Q: The target is 4'-phosphopantetheinyl transferase from Leadbetterella byssophila, possibly only one domain of it. What does this enzyme do, and where does the starting binder sit? The two starting sequences are these.
Target: MPLILQESIGKDGTLFLWEVKEPLSPSLSPKSLERLGGMKNEAHKACFLAIRHLLEFASYADQDLYYDAKGKPFLKDGRPVSISHNGELAALYIGGPEAGIDVQQVLPDKITKAAQLFSEERDPEKLTKEWCIKEAVFKLSDSKPLNFLTDISIEKDKVQSRFKGWEKNFVFLEWKIEDYYLVCVTEDYLL
Starting binder: MSERKKELIKKLAELIEKKGPIPEYQNLSARASNNGVVDLFLLYAALVMSEEELEELIEEYEAYQ

The two are predicted to dock like this:
Amino acid sequence: MPLILQESIGKDGTLFLWEVKEPLSPSLSPKSLERLGGMKNEAHKACFLAIRHLLEFASYADQDLYYDAKGKPFLKDGRPVSISHNGELAALYIGGPEAGIDVQQVLPDKITKAAQLFSEERDPEKLTKEWCIKEAVFKLSDSKPLNFLTDISIEKDKVQSRFKGWEKNFVFLEWKIEDYYLVCVTEDYLL
Amino acid sequence: MSERKKELIKKLAELIEKKGPIPEYQNLSARASNNGVVDLFLLYAALVMSEEELEELIEEYEAYQ
Repeated sequence: MPLILQESIGKDGTLFLWEVKEPLSPSLSPKSLERLGGMKNEAHKACFLAIRHLLEFASYADQDLYYDAKGKPFLKDGRPVSISHNGELAALYIGGPEAGIDVQQVLPDKITKAAQLFSEERDPEKLTKEWCIKEAVFKLSDSKPLNFLTDISIEKDKVQSRFKGWEKNFVFLEWKIEDYYLVCVTEDYLL
Repeated sequence: MSERKKELIKKLAELIEKKGPIPEYQNLSARASNNGVVDLFLLYAALVMSEEELEELIEEYEAYQ
């Protein structure tokens, strides 16, 4: 399976993008082997394995990755991490700065149906990018119940989000790969 | 929305509440971590997901530990 993208993000951050075509055989911890053995969906297995393969590519072992109760990933050495997969693509960010990432296929029928939840935009390409940005911001919010219509505003490459005394300014980078958007969001002062 | 789809969405909401989000499902992993985000996902499921997609996701949640 090919690595599609490897980009430097700020100081010491790296973003990987991988095309998930077939299952890989990374070394798995006993906990990960148990999870894999319980999975029923082949696409889920393939994504799970692709992320562990990317971790090995980045010189981490499977057991270095753990999740909190909200599903947020962490690395044992404390370096920031963010994970996203959608369709045929899997993405891994290892920081550097704290960042949230999201990858999303442009599916015009689906995203236009969802638009009322997060945007007044009508163009499917712009909607998909906006959804990616807001999902990535949510990952940096410590799972605050943000209203995507009112609590996250986007102006050019800048993003502002606020919720009950919490307020952050972000910047984002975007990549368009075929019919996918990949977004990396980080706090303004870290790039 | 069909009555079947309403049943599937209700079942999915109960599973996410009980088990927490499955990290590898992008449309759920970041969104099922608190009440506001879970509500946004359930509205998304109602608007966007097919019954077949919901059934497959529920099967994954039933197997998830």

A: Enzymes of this family attach the phosphopantetheine arm of coenzyme A to carrier proteins. The structures and binding outcomes discussed here all come from computation, not from measurement, so whether any of these designs really binds is unknown.

The modelled site has three parts. The first is a polar pocket formed by the target's R35, H44, F48, R52, Y67 and H85, where the binder's loop residue E24 forms salt bridges with both arginines. The second is a target helix running from K110 to L117, covered by the binder's third helix through L40, L43, Y44, L47 and V48. The third is the stretch from F138 to F148, near the binder's loop at V37. The binder's fourth helix adds E53, paired with the target's K110, and E60, near the target's K40 and N41.

Q: The first candidate makes two swaps, A to V at position 30 and V to M at position 48. How does it fare?

A: It ranks far lower than the starting design, which remains the current lead. V48 packs on the target's K110, K113 and A114; M48 keeps K110 but trades the other two for L107 and I111. V30, on helix 2, gains contact with F138 and S143, where A30 had none that was steady. One inference is that the longer methionine disturbs how helix 3 lies on the target, but the swaps came together and neither can be blamed alone.

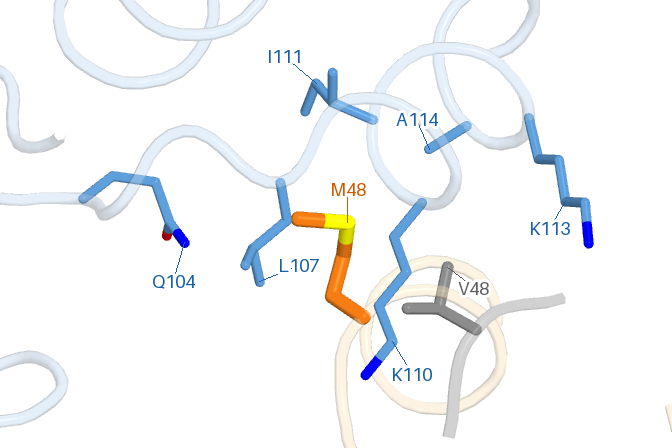
V48M beside the target's K110, K113, A114, L107 and I111, with the old side chain gray, the new one orange and the target's residues blue. Only one of the repeated predictions is pictured each time, with dashes for its possible hydrogen bonds; the text counts only contacts that most of the models share.

Q: What about G to N at position 36 with A to V at position 63?

A: This pair is predicted to be neutral, and the current lead stays. G36, in a loop, only grazes the target's P145, and N36 makes no steady contact. A63, late in helix 4, packs on K40; V63 touches K40 and G38 lightly. Both positions probably lie at the edge of the interface, where small changes cost little.

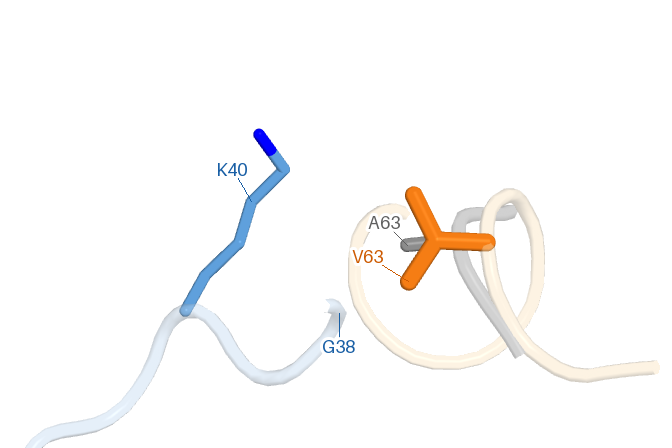
A63V near the target's G38 and K40.

Q: Another candidate changes two acids: E to Q at position 24 and E to L at position 53. What happens?

A: The calculation strongly disfavors it, and the current lead is unchanged. E24 bridges to the target's R35 and R52 and hydrogen-bonds to H44, while E53 bridges to K110. The variant's placement on the target can't be predicted with confidence, so its new contacts are unknown. Both swaps remove a negative charge that faces target bases, a likely reason for the drop, though the pair doesn't show which loss matters more.

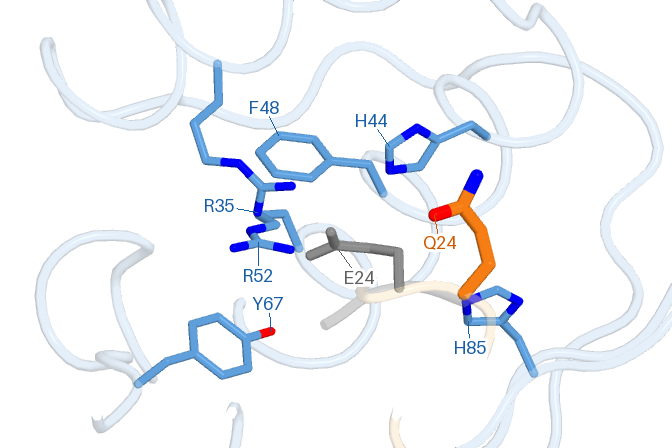
E24Q laid onto the earlier design's pose, near the target's R35, H44, F48, R52, Y67 and H85.

Q: Now a single swap, Y to P at position 25. What does it do?

A: It ranks higher and becomes the current lead, so P25 is carried forward. Y25 packs on the target's H44, whereas P25 only brushes R35, H44 and H85. The gain shows up next door as the pose shifts: the backbones of P23 and E24 now hydrogen-bond to R35 and H44, and E24 also bonds to Y67, although it gives up its salt bridge with R35. Proline's stiffness may help hold the loop in this arrangement.

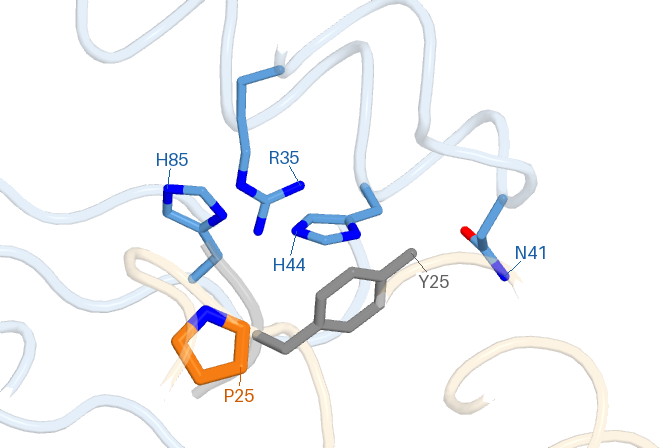
Y25P near the target's R35, N41, H44 and H85.

Q: How does a candidate with Q to K at position 26 and E to K at position 59 do?

A: It is predicted to be strongly deleterious, and the current lead stands. Q26 packs on the target's H44 and H85, and its side chain bonds to the backbone of G87. E59, on helix 4, packs on K40. No trustworthy placement emerges for the variant. A lysine at 59 would put like charge near K40, which may contribute, but the two swaps can't be separated.

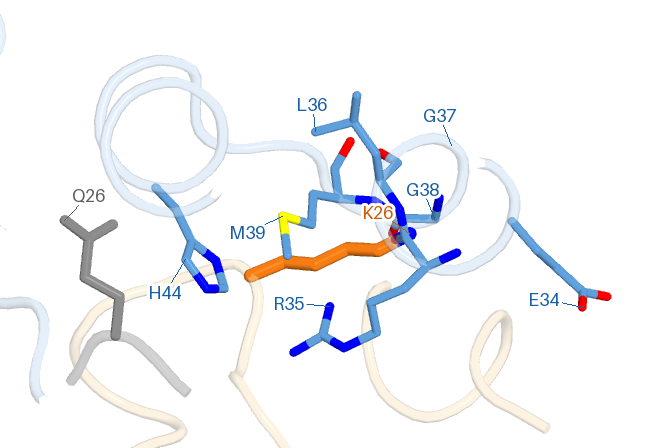
Q26K laid onto the earlier design's pose, near the target's H44, M39, G38 and R35.

Q: And N to F at position 34, on helix 2?

A: Neutral, by the prediction; the current lead stays. N34 just grazes the target's S143, and F34 finds no steady contact at all. A few hydrogen bonds appear nearby, from S29 and A32 to Q104, W131 and E135, without moving the rank. The side chain probably points away from the target, so its size and greasiness matter little there.

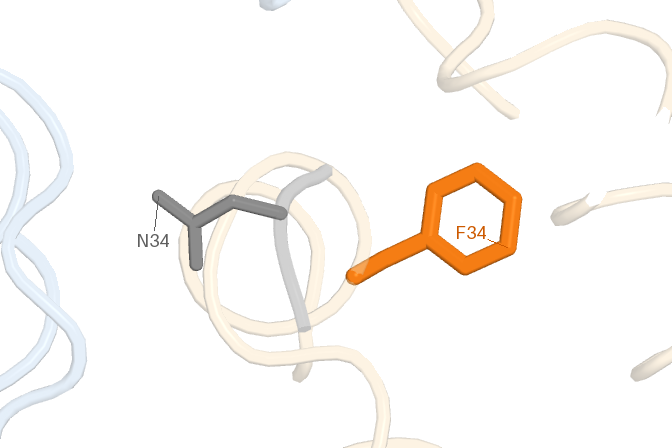
N34F with the old binder laid onto the new pose, where no target residue is close enough to be drawn.

Q: Next, Q to S at position 26 together with V to N at position 37. Where does that candidate land?

A: It is favored by the calculation and becomes the current lead, carrying S26 and N37 forward. S26 keeps its packing on the target's H44 but gives up H85 and the bond to G87. V37 packs on P145; N37 packs on both P145 and F138, and its side chain bonds to the backbone of L146. That added polar contact is a plausible source of the gain, though the swaps were not tried apart.

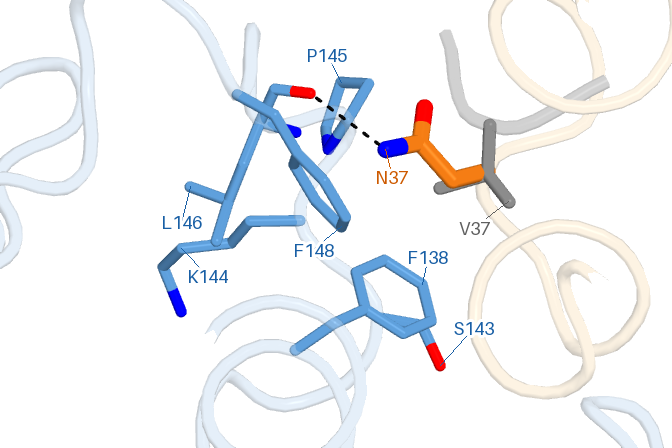
V37N near the target's F138, S143, K144, P145, L146 and F148.

Q: What does G to P at position 36 do on its own?

A: Its rank is about level with the current lead, which is kept. G36 skims the target's F138 and S143, and P36 skims F138 and K70. Around it, N35 gains packing on K72 and L40 on W131, while N37 loses its packing on P145 and E56 its bond to N41. These gains and losses may roughly cancel.

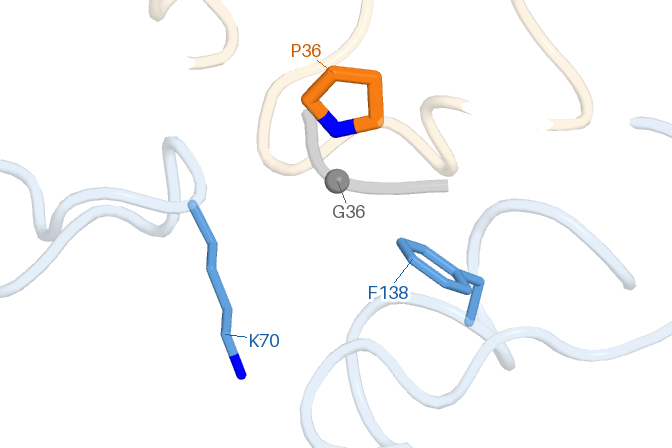
G36P with the old binder laid onto the new pose, near the target's K70 and F138.

Q: One candidate restores two earlier residues, P to Y at position 25 and N to V at position 37. What is the result?

A: It falls far below the current lead, which keeps P25 and N37. Y25 packs on the target's H44 again, and the pose shifts: E24 regains its salt bridge with R35 but loses the one with R52, along with backbone bonds to R35 from both P23 and E24. V37 still packs on F138 and P145, but its side chain can't hydrogen-bond to L146's backbone as N37 does. Losing polar contacts at both places may explain the fall; the share of each swap is unknown.

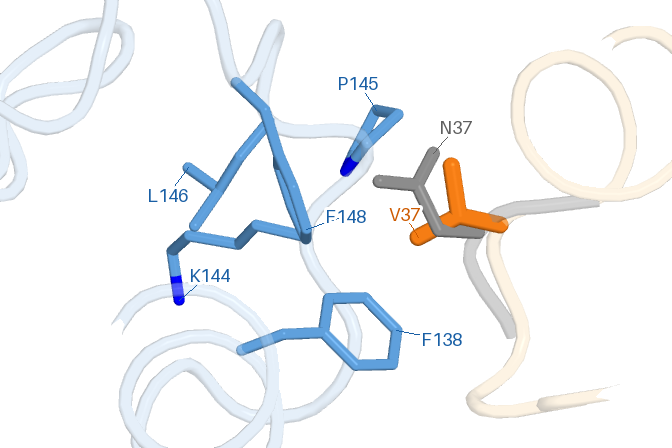
N37V near the target's F138, K144, P145, L146 and F148.

Q: How about R to N at position 31?

A: Predicted to be neutral, so the current lead stays. R31, on helix 2, lightly touches the target's N86 and E135, and N31 still touches E135. With so little contact at the start, there is probably little to lose by giving up the charge.

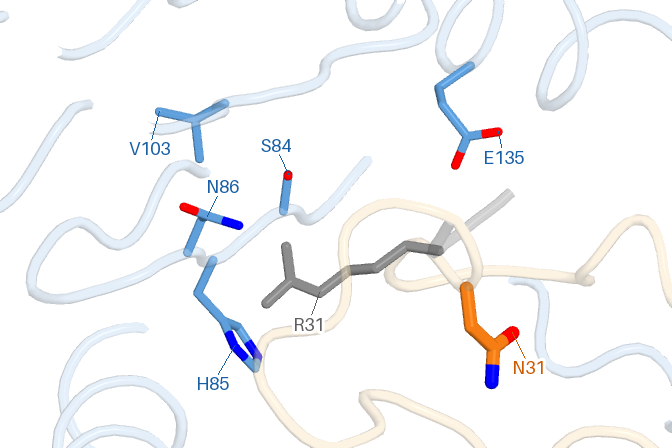
R31N near the target's E135, N86, H85, S84 and V103.

Q: And S to N at position 26?

A: This swap makes no real difference to the rank, and the current lead keeps S26. Both residues pack on the target's H44. N26 adds packing on N41 and a backbone hydrogen bond to H44, yet these extras bring no predicted gain. The contacts don't explain why.

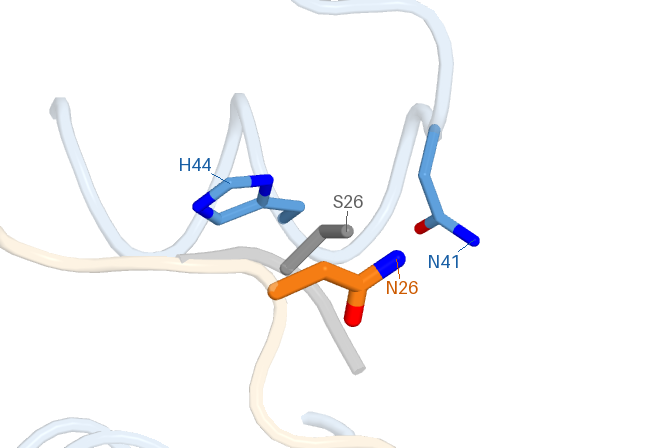
S26N near the target's N41 and H44.

Q: Two swaps on helix 4 come next, E to W at position 53 and E to Q at position 56. How do they rank?

A: About level with the current lead, which is retained. E53 has a salt bridge with the target's K110, and W53 packs on that same lysine instead. E56 packs on and bonds to N41, contacts that Q56 lacks. The broad tryptophan may make up for the lost charge pair by covering the lysine's side chain.

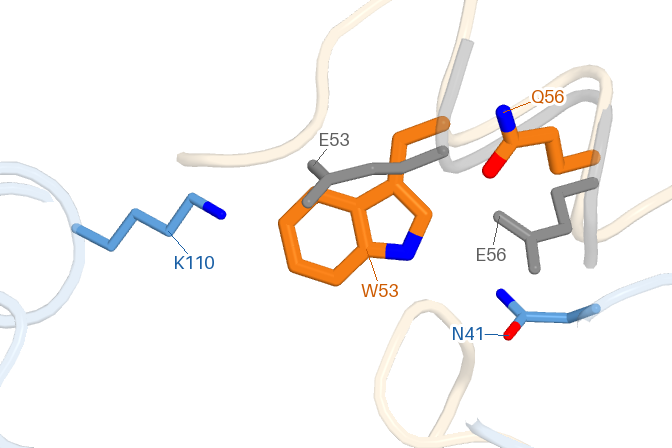
E53W and E56Q near the target's K110 and N41.

Q: What if G to P at position 36 is combined with Y to F at position 44?

A: The pair ranks higher and becomes the current lead, with P36 and F44 carried forward. P36 now packs on the target's F138, S143, K144 and P145. Y44 packs on A114 and W131; F44 keeps A114 and turns from W131 to L117. Dropping the hydroxyl may suit greasy L117. Since P36 alone was neutral, the gain depends on having F44 present, but F44 was not tried alone.

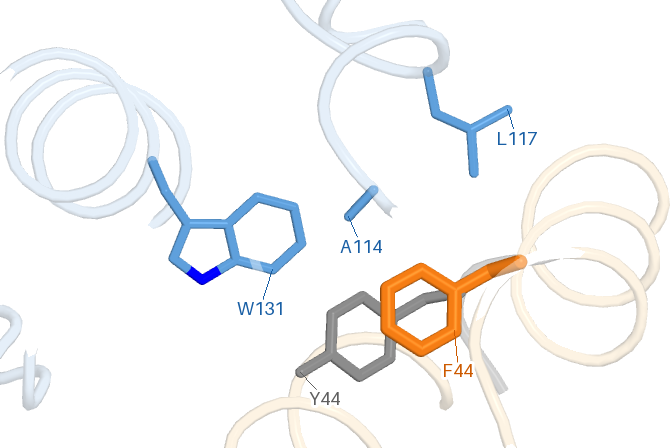
Y44F near the target's A114, L117 and W131.

Q: What does L to V at position 40 do alongside E to L at position 53?

A: The calculation strongly disfavors this pair, and the current lead remains. L40, on helix 3, packs on the target's N147, while the shorter V40 barely reaches L117. L53 finds no steady contact in place of E53's salt bridge with K110. Lost reach and lost charge are both plausible causes, and the pair can't rank them.

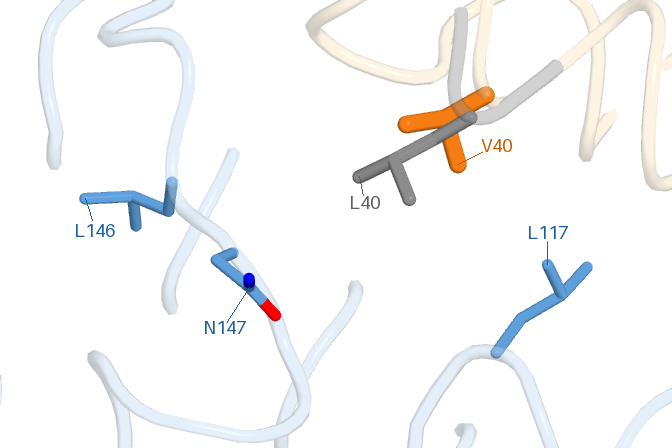
L40V near the target's L117, L146 and N147.

Q: Then L to W at position 28 with Q to H at position 65?

A: This candidate ranks lower, and the current lead stays. L28 packs on the target's Q104 and W131. W28 holds both and spreads to K110, I111 and A114, yet S29 loses its hydrogen bond to K110. At the chain's end, Q65 packs on E34 and H65 hardly touches it. More contact doesn't mean a better rank here; tryptophan's bulk may crowd its neighbors, though H65 could share the blame.

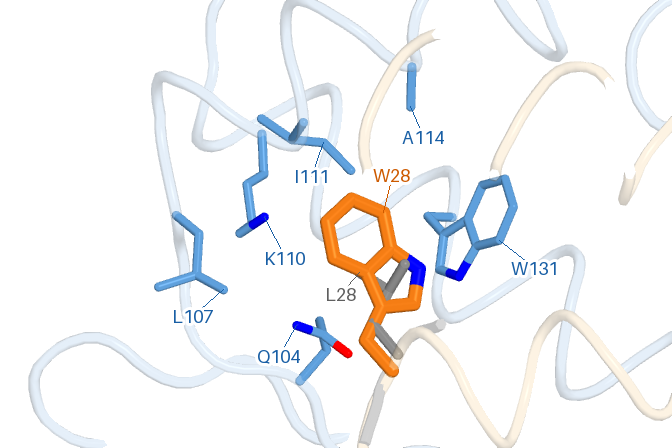
L28W near the target's Q104, K110, I111, A114, L107 and W131.

Q: How does P to Y at position 25 fare when paired with L to A at position 47?

A: It is predicted to be strongly deleterious, leaving the current lead in place. Y25 packs on the target's M39 and H44, and the pose shifts again: E24 regains a salt bridge with R35 but loses its backbone bonds to R35 and H44. L47 packs on Q116, while A47 packs on K113. Alanine's smaller side chain may cover the helix less well, but the effects of the two swaps are mixed.

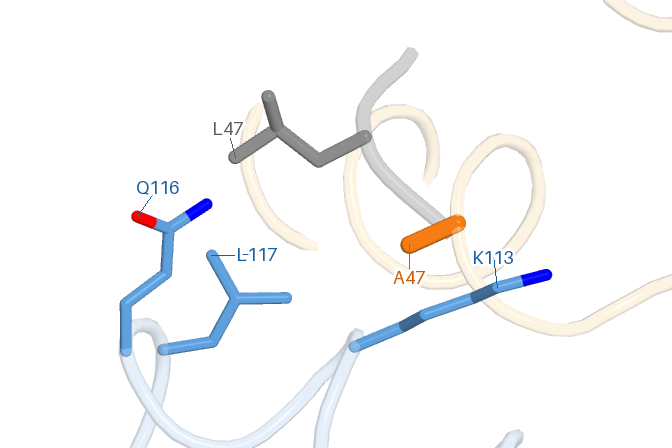
L47A near the target's K113, Q116 and L117.

Q: What about E to K at position 53 by itself?

A: It ranks lower, and the current lead keeps E53. The salt bridge with the target's K110 disappears, and K53 makes no steady contact. Two positive charges facing each other is the likely problem, and here no second swap clouds the reading.

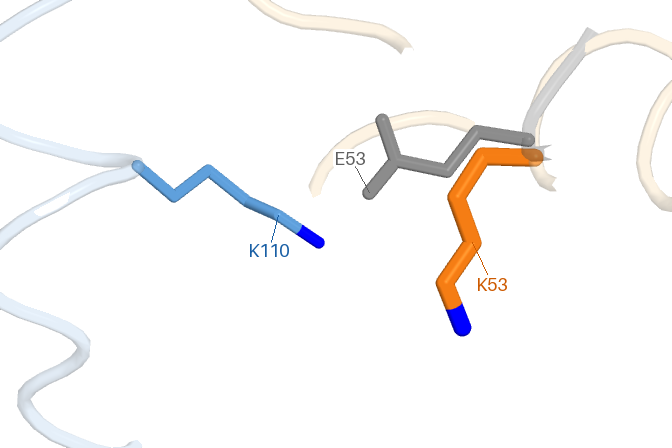
E53K near the target's K110.

Q: And E to D at position 24 with L to N at position 43?

A: This pair lands far below the current lead, which stands. D24 keeps the salt bridge with the target's R52, the bond to Y67 and the backbone bonds to R35 and H44. It loses the bond to H85 and the packing on F48, Y67 and I83, perhaps because its side chain is shorter. N43 still packs on L117, but is polar where leucine was greasy. Either swap could carry the penalty.

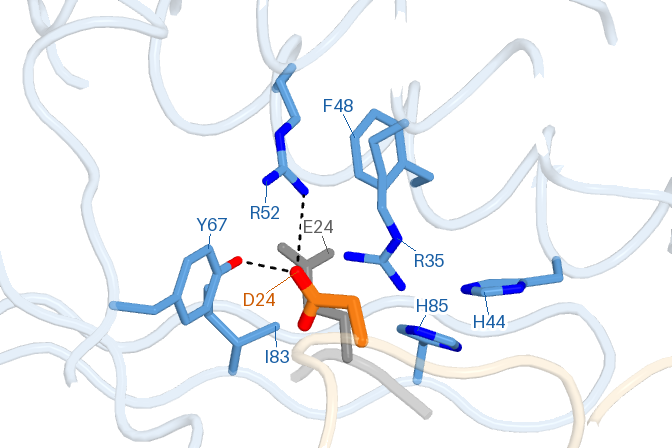
E24D near the target's R35, H44, F48, R52, Y67, I83 and H85.

Q: Which design is best overall, then?

A: The one that gained P36 and F44. It differs from the starting binder by Y25P, Q26S, G36P, V37N and Y44F, and is predicted to rank far above it.
Best design: MSERKKELIKKLAELIEKKGPIPEPSNLSARASNNPNVDLFLLFAALVMSEEELEELIEEYEAYQ

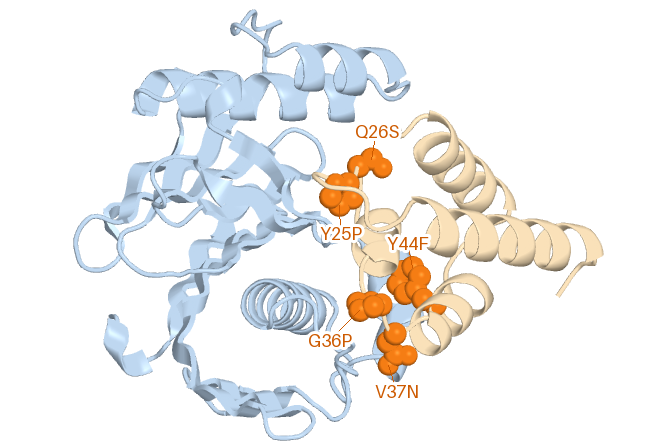
The whole final complex, with the target pale blue, the binder pale orange and the side chains that differ from the start shown as orange spheres.

Q: What does this target want from a binder?

A: The predictions favor an acid in the polar pocket, specifically glutamate at 24, facing R52, Y67 and H85. Both glutamine and aspartate there came with large drops, though each had a partner swap. Beside it, proline at 25 is the better choice: it gained alone, and both candidates that restored tyrosine, each with another swap, fell far. Position 26 accepts serine or asparagine; lysine appeared only in a failing pair.

Against the helix from K110 to L117, the predictions favor greasy side chains of the right size: leucine at 40, 43 and 47, phenylalanine at 44 and valine at 48. Replacements at 40, 43, 47 and 48 all sat in pairs that dropped sharply, so no single position is proven critical. Leucine at 28 also looks preferable to tryptophan, with the same doubt.

Near F138 to P145, asparagine at 37 and proline at 36 are favored, but asparagine's gain came alongside S26, and proline helped only with F44.

At 53, glutamate suits K110 and lysine should be avoided. Tryptophan was tolerated there in a pair, so the salt bridge may be replaceable. Positions 31 and 34 tolerate change, and 63 seems to as well, so they are poor places to look for large gains.